An arginine projects from a helix at the target site, offering a binder both a charged tip for hydrogen bonds and a long stem to pack against. The target is an LTXXQ motif family protein from Verrucomicrobiota, possibly a single domain of it, and the binder is a nanobody. All structures here are models, and effects on binding are predicted from them, not measured.

Target sequence: MKIRILTLLAALALGLMPQAKAVTAAVEHPGSVPILLGIEKVRDELKLNSLQRAVLDSLRAEYKNAARQIVAANPTTPEQRLEAEKKLLALNDRYNERALSTLNTTQRAKFMKIERKVLGALVLYTPSVQKELALAPKQIQAIEKIRQSGLKQVGKINRKFEAGKIGYQERLDLLRARKMASSEALLKVLTPTQKAEFAKITSQQS

Starting nanobody: QVQLQESGGGLVQPGGSLRLSCAASGTISRSNTLGWYRQAPGKERELVASILGSGNTAYAESVEGRFTISRDNVKNTLYLQMNSLKPEDTAMYYCRDMFENSWGQGTQVTVSS

This is the structural model for those sequences.
């Protein structure tokens, strides 16, 4: 049950397939955190002070350097690539927790709204969004089918990577394409009225 | 896994000084971002000072010019020198290696006449 949300959000935010367990914080803050908190417009909207900005820049540099070291170990076997992916996921979870801890409660609430806009259609996997849009049981069932199909395809991509059939960059590209396919299918589930309401939930101005 | 222990808190009069220490159980990378947080009664925890990965320091506006963060790489210890203390500085103070998942237990600073 809980794995459906964790798997979706983690895969989306990082463009990766997490086999690693996602913690509760990772579910709420997918891997988009390092990208979003690096954007000046986002920082301005959150009203970050100079200390917060300086710390986030330093943490992002530490994250990038640690990630580069994991990649520089040159994982060539499927086992080595899987281990590198686990390290990258754990590193991202650590960065997310640290970066978000620089924010106060008001700033974190605003950040979650921005994340919803960035995730777009994939936020429809979230039960609270499904309730907010008053999705019918048939629609919720259709979303669950899309989620299960997406998990199968992500699993297939990851098994190809683990077997050494595809490289790291190709894996990222395939995961991105999977995200787009799932997003398209999810939007087709909504009625025109629900699409209009969904646009409000994921738009900038709230 | 590095563990952190704060010390040096206490009761001090307004205008006084304290030096907080944060001892690490192991080596902390020089490029790690380190920081001090504080939590006043009824308020959420806030970041007040940091040594950045570059080695540069940064401070919250409320403490700039009064507090100085520093580290001793030989002793693996982070310090917060707090001068010109005000009653508003009363809080539990926590150190953190902001790249590792480590919090200290905290040390109480009370500024009261």
């Amino acid at each position: 049950m809980k794995i459906r949300i964790l798997t979706l959000l983690a895969a989306l935010a990082l463009g990766l397939m997490p086999q690693a367990k996602a913690v509760t914080a990772a579910v709420e803050h997918p891997g988009s955190v390092p990208i979003l908190l690096g954007i000046e417009k986002v920082r301005d909207e959150l009203k970050l002070n100079s200390l917060q900005r300086a710390v986030l820049d330093s943490l992002r540099a530490e994250y990038k350097n640690a990630a580069r070291q994991i990649v520089a170990a040159n994982p060539t076997t499927p086992e080595q690539r899987l281990e590198a992916e686990k390290k990258l996921l754990a590193l991202n979870d650590r960065y997310n927790e640290r970066a978000l801890s620089t924010l106060n409660t008001t700033q974190r609430a605003k950040f979650m709204k921005i994340e919803r806009k960035v995730l777009g259609a994939l936020v429809l996997y979230t039960p609270s969004v499904q309730k907010e849009l008053a999705l019918a049981p048939k629609q919720i069932q259709a979303i669950e089918k899309i989620r299960q199909s997406g998990l199968k395809q992500v699993g297939k991509i990851n098994r190809k990577f683990e077997a050494g059939k595809i490289g790291y960059q190709e894996r990222l590209d395939l995961l991105r394409a999977r995200k787009m396919a799932s997003s398209e299918a999810l939007l087709k589930v909504l009625t025109p009225t629900q699409k209009a309401e969904f646009a409000k939930i994921t738009s900038q101005q709230s | 896994q590095v563990q952190l222990q704060e010390s040096g808190g206490g009761l001090v009069q307004p205008g006084g000084s304290l030096r907080l220490s944060c001892a690490a159980s192991g080596t902390i990378s020089r490029s790690n971002t380190l920081g001090w947080y504080r939590q006043a009664p009824g308020k959420e925890r806030e970041l007040v000072a940091s040594i950045l990965g570059s080695g540069n320091t940064a401070y919250a506006e409320s403490v700039e010019g009064r507090f100085t963060i520093s580290r001793d790489n030989v002793k693996n210890t982070l310090y917060l020198q707090m001068n010109s203390l005000k009653p508003e500085d009363t809080a539990m103070y926590y150190c953190r290696d902001m790249f590792e998942n480590s919090w200290g237990q905290g040390t109480q600073v009370t500024v009261s006449s």

Numbering is sequential along each chain, not by an antibody scheme. The arginine is target R98, in a largely helical site that includes hydrophobic V55 and L59 and polar S58 and E62. Each trial makes substitutions in the best nanobody so far, the incumbent.

## Trial 1: N32D and F99M

Binder N32, in CDR1, grazes target E62, while F99, in CDR3, packs against target E62 and L91. The variant is a poorer predicted binder and has no reliable pose. Aspartate may repel E62, or methionine may fill the ring's space poorly.

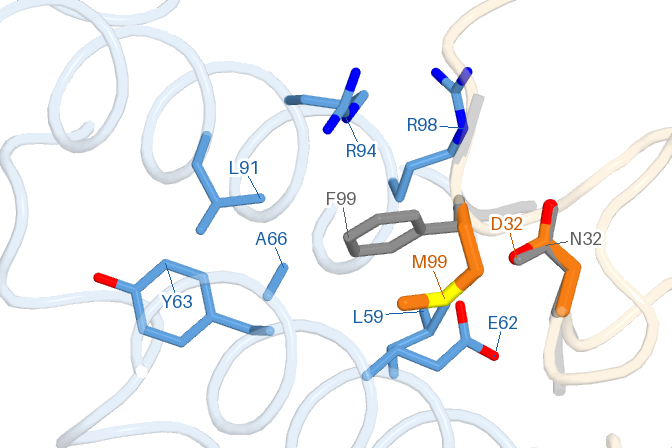
F99M and N32D overlaid on the earlier pose near target E62, L91 and R98, with old side chains gray, new ones orange and target residues blue. Here and below, any dashes link polar atoms that lie close in one sampled model; the text counts only contacts that most of the models share.

## Trial 2: G53A and A58S

In CDR2, the backbone of G53 hydrogen-bonds to target S58, and binder A58 lightly touches target L51 and A54. Predicted binding is much weaker. No dependable pose emerges, so contacts cannot explain why such small additions cost so much.

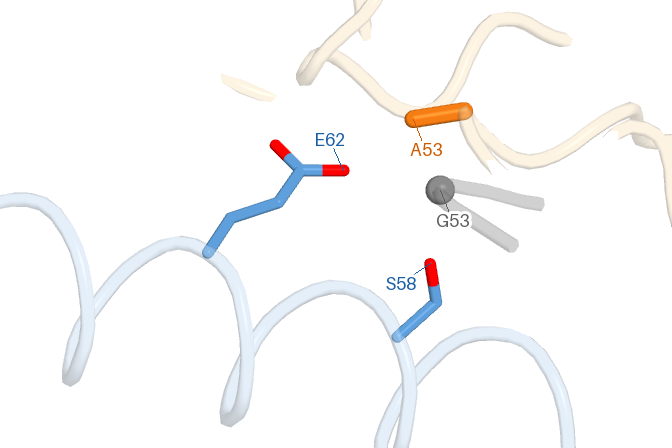
G53A overlaid on the earlier pose beside target S58 and E62.

## Trial 3: T33S and F99L

T33, in CDR1, hydrogen-bonds to target S58 and E62 and packs against S58 and L59; F99 rests on target E62 and L91. This pair underperforms badly in silico, and its placement is uncertain. Serine keeps the hydroxyl but lacks threonine's methyl, and leucine lacks the aromatic ring, so lost packing at either position is plausible.

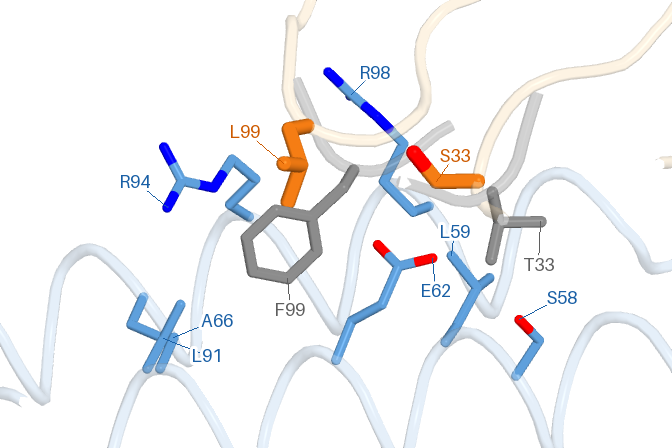
F99L and T33S overlaid on the earlier pose near target S58, L59, E62 and L91.

## Trial 4: L52Y and E100N

L52, in CDR2, lies against target A54, V55 and S58, and E100, in CDR3, makes a backbone hydrogen bond with target R98. Together the substitutions are predicted to be very harmful. The model settles on no pose. Tyrosine may fit the leucine's patch poorly, though E100N also removes a negative charge near the arginine.

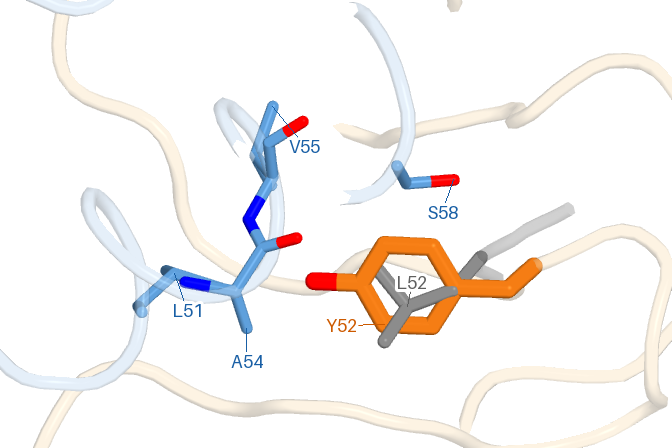
L52Y overlaid on the earlier pose against target L51, A54, V55 and S58.

## Trial 5: S31R and S102A

S31, in CDR1, only brushes target E62, and binder S102, in CDR3, has no lasting target contact. The variant is predicted to bind more tightly and becomes the incumbent.

R31 lightly touches target E62 and N65, while A102 stays clear. Elsewhere, T33 stops packing on S58 and E100 loses its backbone bond to R98. Attraction between R31 and E62 might help, but the contacts do not clearly explain the gain.

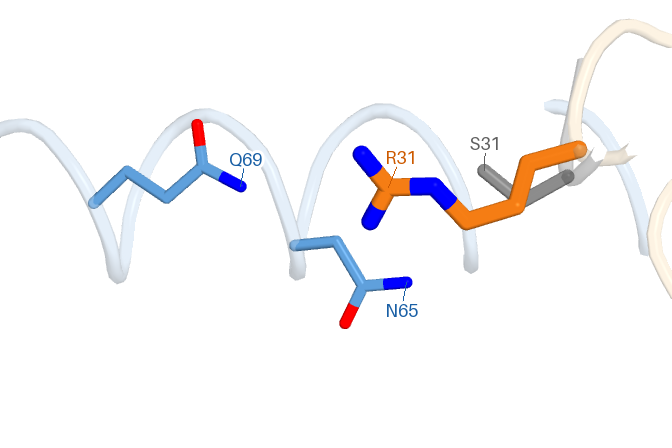
S31R near target N65 and Q69.

## Trial 6: T33R and L52F

T33 holds target S58 and E62 through hydrogen bonds, and L52 covers target A54, V55 and S58. The result is a far poorer predicted binder, without a trustworthy pose. Both replacements are larger and may crowd the same helix.

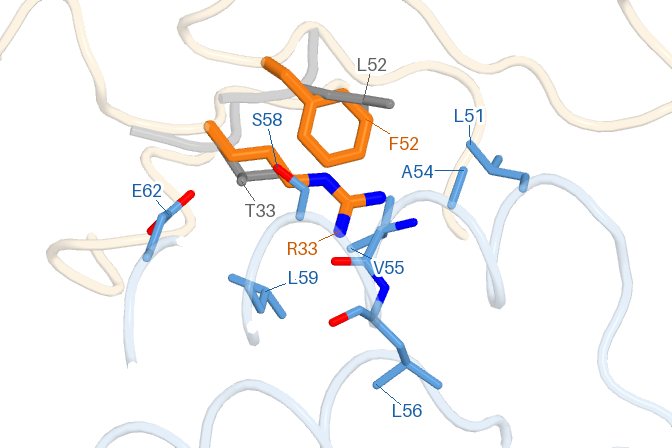
T33R and L52F overlaid on the earlier pose along target A54, V55, S58 and E62.

## Trial 7: T33R and N101W

T33 bonds to target S58 and E62, while N101, in CDR3, hydrogen-bonds to target E97 and packs on R98. Predicted binding is far weaker, and the pose is unresolved. Arginine could in principle pair with E62, but may not reproduce threonine's short-range bonds. Tryptophan, for its part, cannot mimic asparagine's small amide.

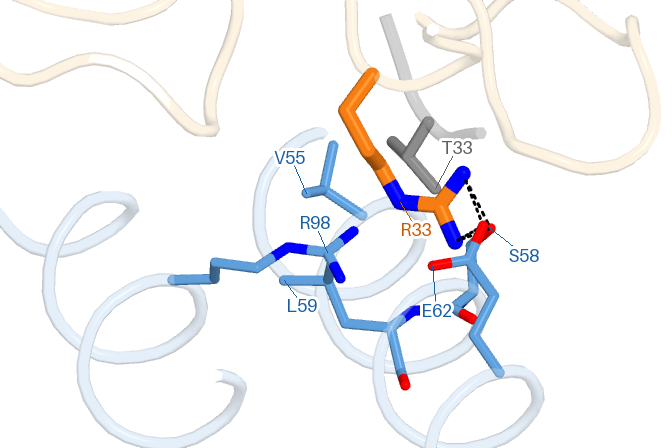
T33R beside target S58, L59 and E62.

## Trial 8: T33L, L52V, G53F and R96P

Binder T33, L52 and G53 all meet target S58, and R96, in CDR3, hydrogen-bonds to target S101. The combination is predicted to be severely harmful. With no credible pose, the cause stays open: leucine drops a hydroxyl, valine shortens a packing side chain, phenylalanine adds bulk and proline constrains the backbone.

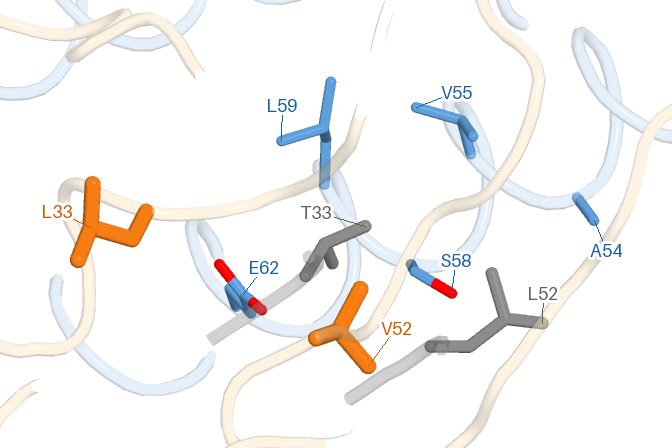
L52V and T33L near target A54, V55, S58, L59 and E62.

## Trial 9: M98Y and N101D

Binder M98, in CDR3, packs on target V55 and bonds through its backbone to target R98. N101 contacts target E97 and R98. The variant outperforms the incumbent in silico and replaces it.

Y98 keeps methionine's contacts and also reaches target L59 and T102. D101 still packs on R98 but loses the bond to E97, and the binder's framework Y37 gains a hydrogen bond to the backbone of target S101. The ring probably fills the space between helices better, and aspartate may complement the arginine's charge, though their contributions cannot be separated.

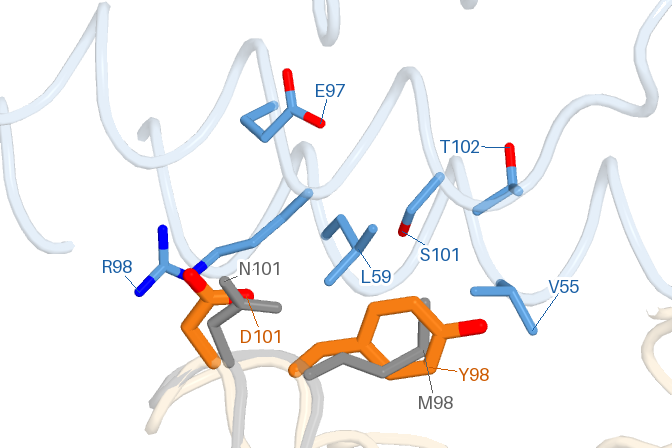
M98Y and N101D among target V55, L59, E97, R98 and T102.

## Trial 10: A58I and D101E

Binder A58 skims target L51 and A54, and D101 leans on target R98. This variant is predicted to bind much more weakly and finds no convincing pose. Since glutamate preserves the charge, the trouble may be its extra length or the bulk of isoleucine.

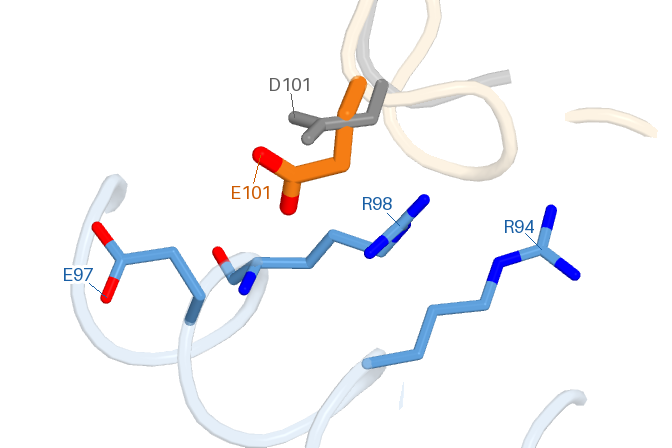
D101E overlaid on the earlier pose near target R94, E97 and R98.

## Trial 11: N32H, S54N, F99Y and E100N

N32 grazes target E62, and binder S54, in CDR2, makes no consistent contact. F99 now packs on target R94 and has a backbone bond to R98, which E100 just brushes. The set is predicted to be helpful, and all four substitutions pass into the new incumbent.

H32 and N100 remain marginal, N54 stays clear, and Y99 keeps the backbone bond but no longer packs on R94. These contacts leave the gain unexplained. E100N is tolerated here, which shifts suspicion in trial 4 toward L52Y.

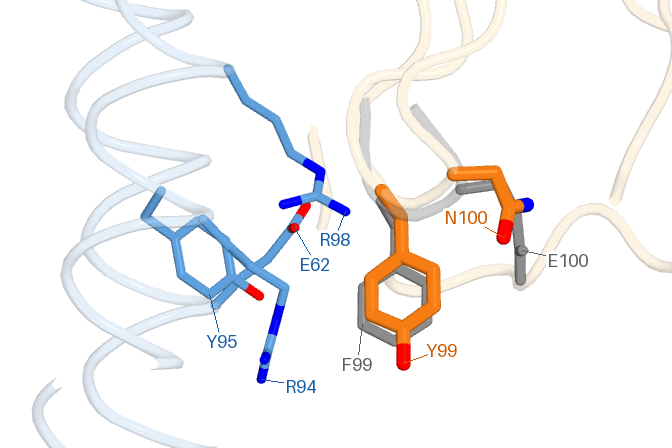
F99Y and E100N near target E62, R94, Y95 and R98.

## Trial 12: R31T, G53S, Y98W and Y99F

R31 brushes target E62, and the G53 backbone bonds to target S58. Y98 packs on target V55, L59 and T102, and both it and Y99 make backbone bonds to R98. Overall the substitutions are predicted to be harmless but no improvement, so the incumbent stays.

T31 still grazes E62, and S53 adds a side-chain bond to S58. W98 adds packing on R98 and a bond to target S101, while F99 trades its backbone bond for packing on E62. Extra contacts evidently need not strengthen predicted binding. Position 53 can accept a small side chain, at least in this combination.

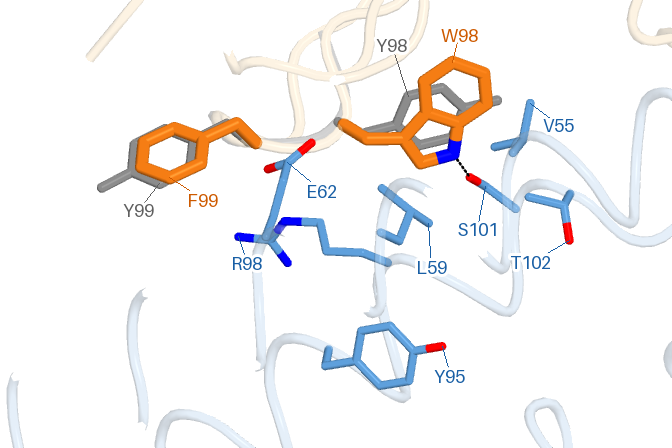
Y98W and Y99F among target V55, L59, E62, R98, S101 and T102.

## Trial 13: R31N and T33L

R31 sits at the edge of target E62, while T33 bonds to S58 and E62 and packs on S58 and L59. The variant underperforms in silico.

N31 loses touch with the target. L33 packs on V55, S58 and L59 but makes none of threonine's hydrogen bonds, and binder Y98 gains packing on R98. Hydrophobic contact seems a poor substitute for those bonds, although R31N may contribute.

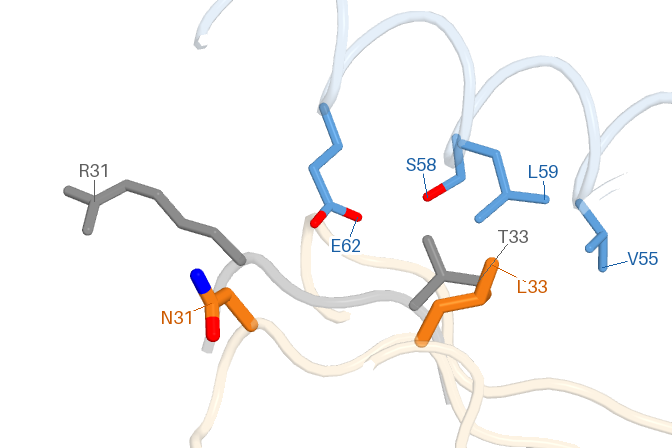
T33L and R31N near target V55, S58, L59 and E62.

## Trial 14: A58V and D101V

Binder A58 lies just within reach of target L51 and A54, and D101 packs on target R98. Predicted binding is substantially weaker.

V58 now packs on L51 and A54, while V101 leaves R98 for target E97. Y99 gains packing on R98, and T33 loses its packing on S58. Removing the acid beside the arginine may be costly, or V58 may nudge the binder out of position.

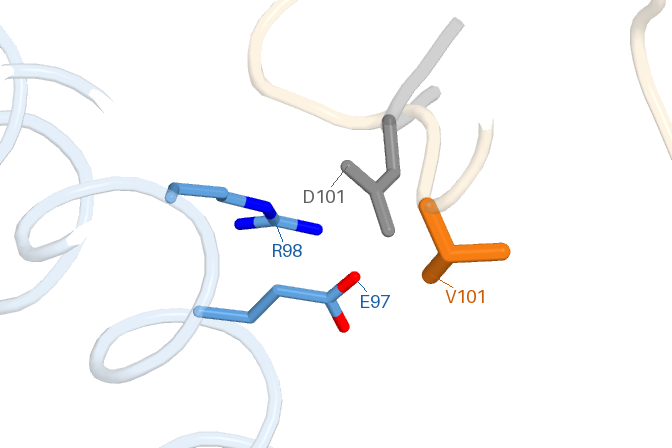
D101V beside target E97 and R98.

## Trial 15: L52Y, G53Y, R96G and Y98F

L52 and G53 meet the target helix around S58, R96 bonds to target S101, and Y98 packs on target V55, L59 and T102. The variant is a much poorer predicted binder, and its pose cannot be trusted. Adjacent tyrosines may overcrowd CDR2 while glycine removes the arginine's bonding group, so the subtler Y98F cannot be judged.

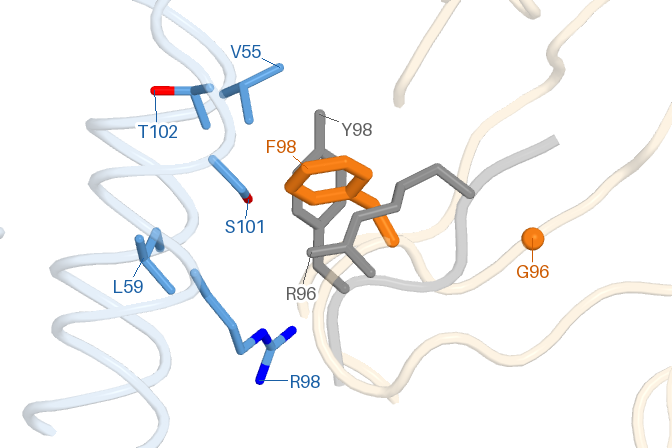
Y98F and R96G near target V55, L59, R98, S101 and T102.

## What the predictions favor

The best design comes from trial 11 and carries S31R, N32H, S54N, M98Y, F99Y, E100N, N101D and S102A. It is predicted to bind far more tightly than the start, with moderate confidence in the modelled interface.

Final nanobody: QVQLQESGGGLVQPGGSLRLSCAASGTISRRHTLGWYRQAPGKERELVASILGNGNTAYAESVEGRFTISRDNVKNTLYLQMNSLKPEDTAMYYCRDYYNDAWGQGTQVTVSS

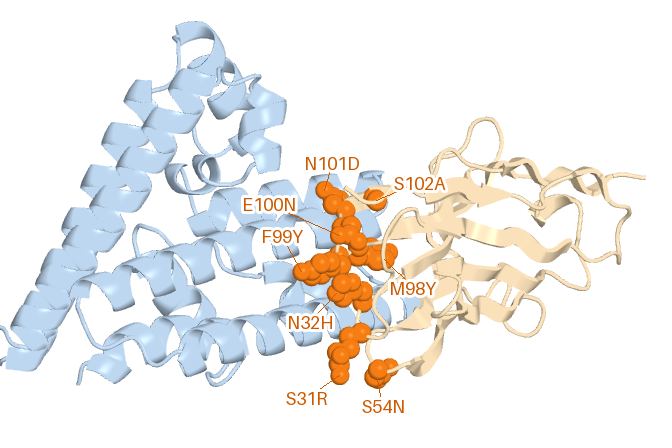
The final complex, with the target pale blue, the binder pale orange and side chains that differ from the start as orange spheres.

No substitution was tested alone, so these preferences are inferences. Along the target helix bearing V55, S58 and E62, the predictions favor threonine at binder position 33 for hydrogen bonding and packing, leucine at 52, glycine or serine at 53, and alanine at 58.

In CDR3, they favor a large aromatic at binder position 98 against target V55, L59 and T102, and another aromatic at 99. Target R98 is held by backbone bonds from those positions, with a short aspartate at binder position 101 alongside. Binder R96 and Y37 bond to target S101. Framework E44 bonds to target T105 and L47 packs on target L51 and V55, though neither was varied.

The predictions argue against replacing binder T33, L52, A58 or R96, adding bulk at 53, dropping the ring at 99, or putting a longer or hydrophobic side chain at 101.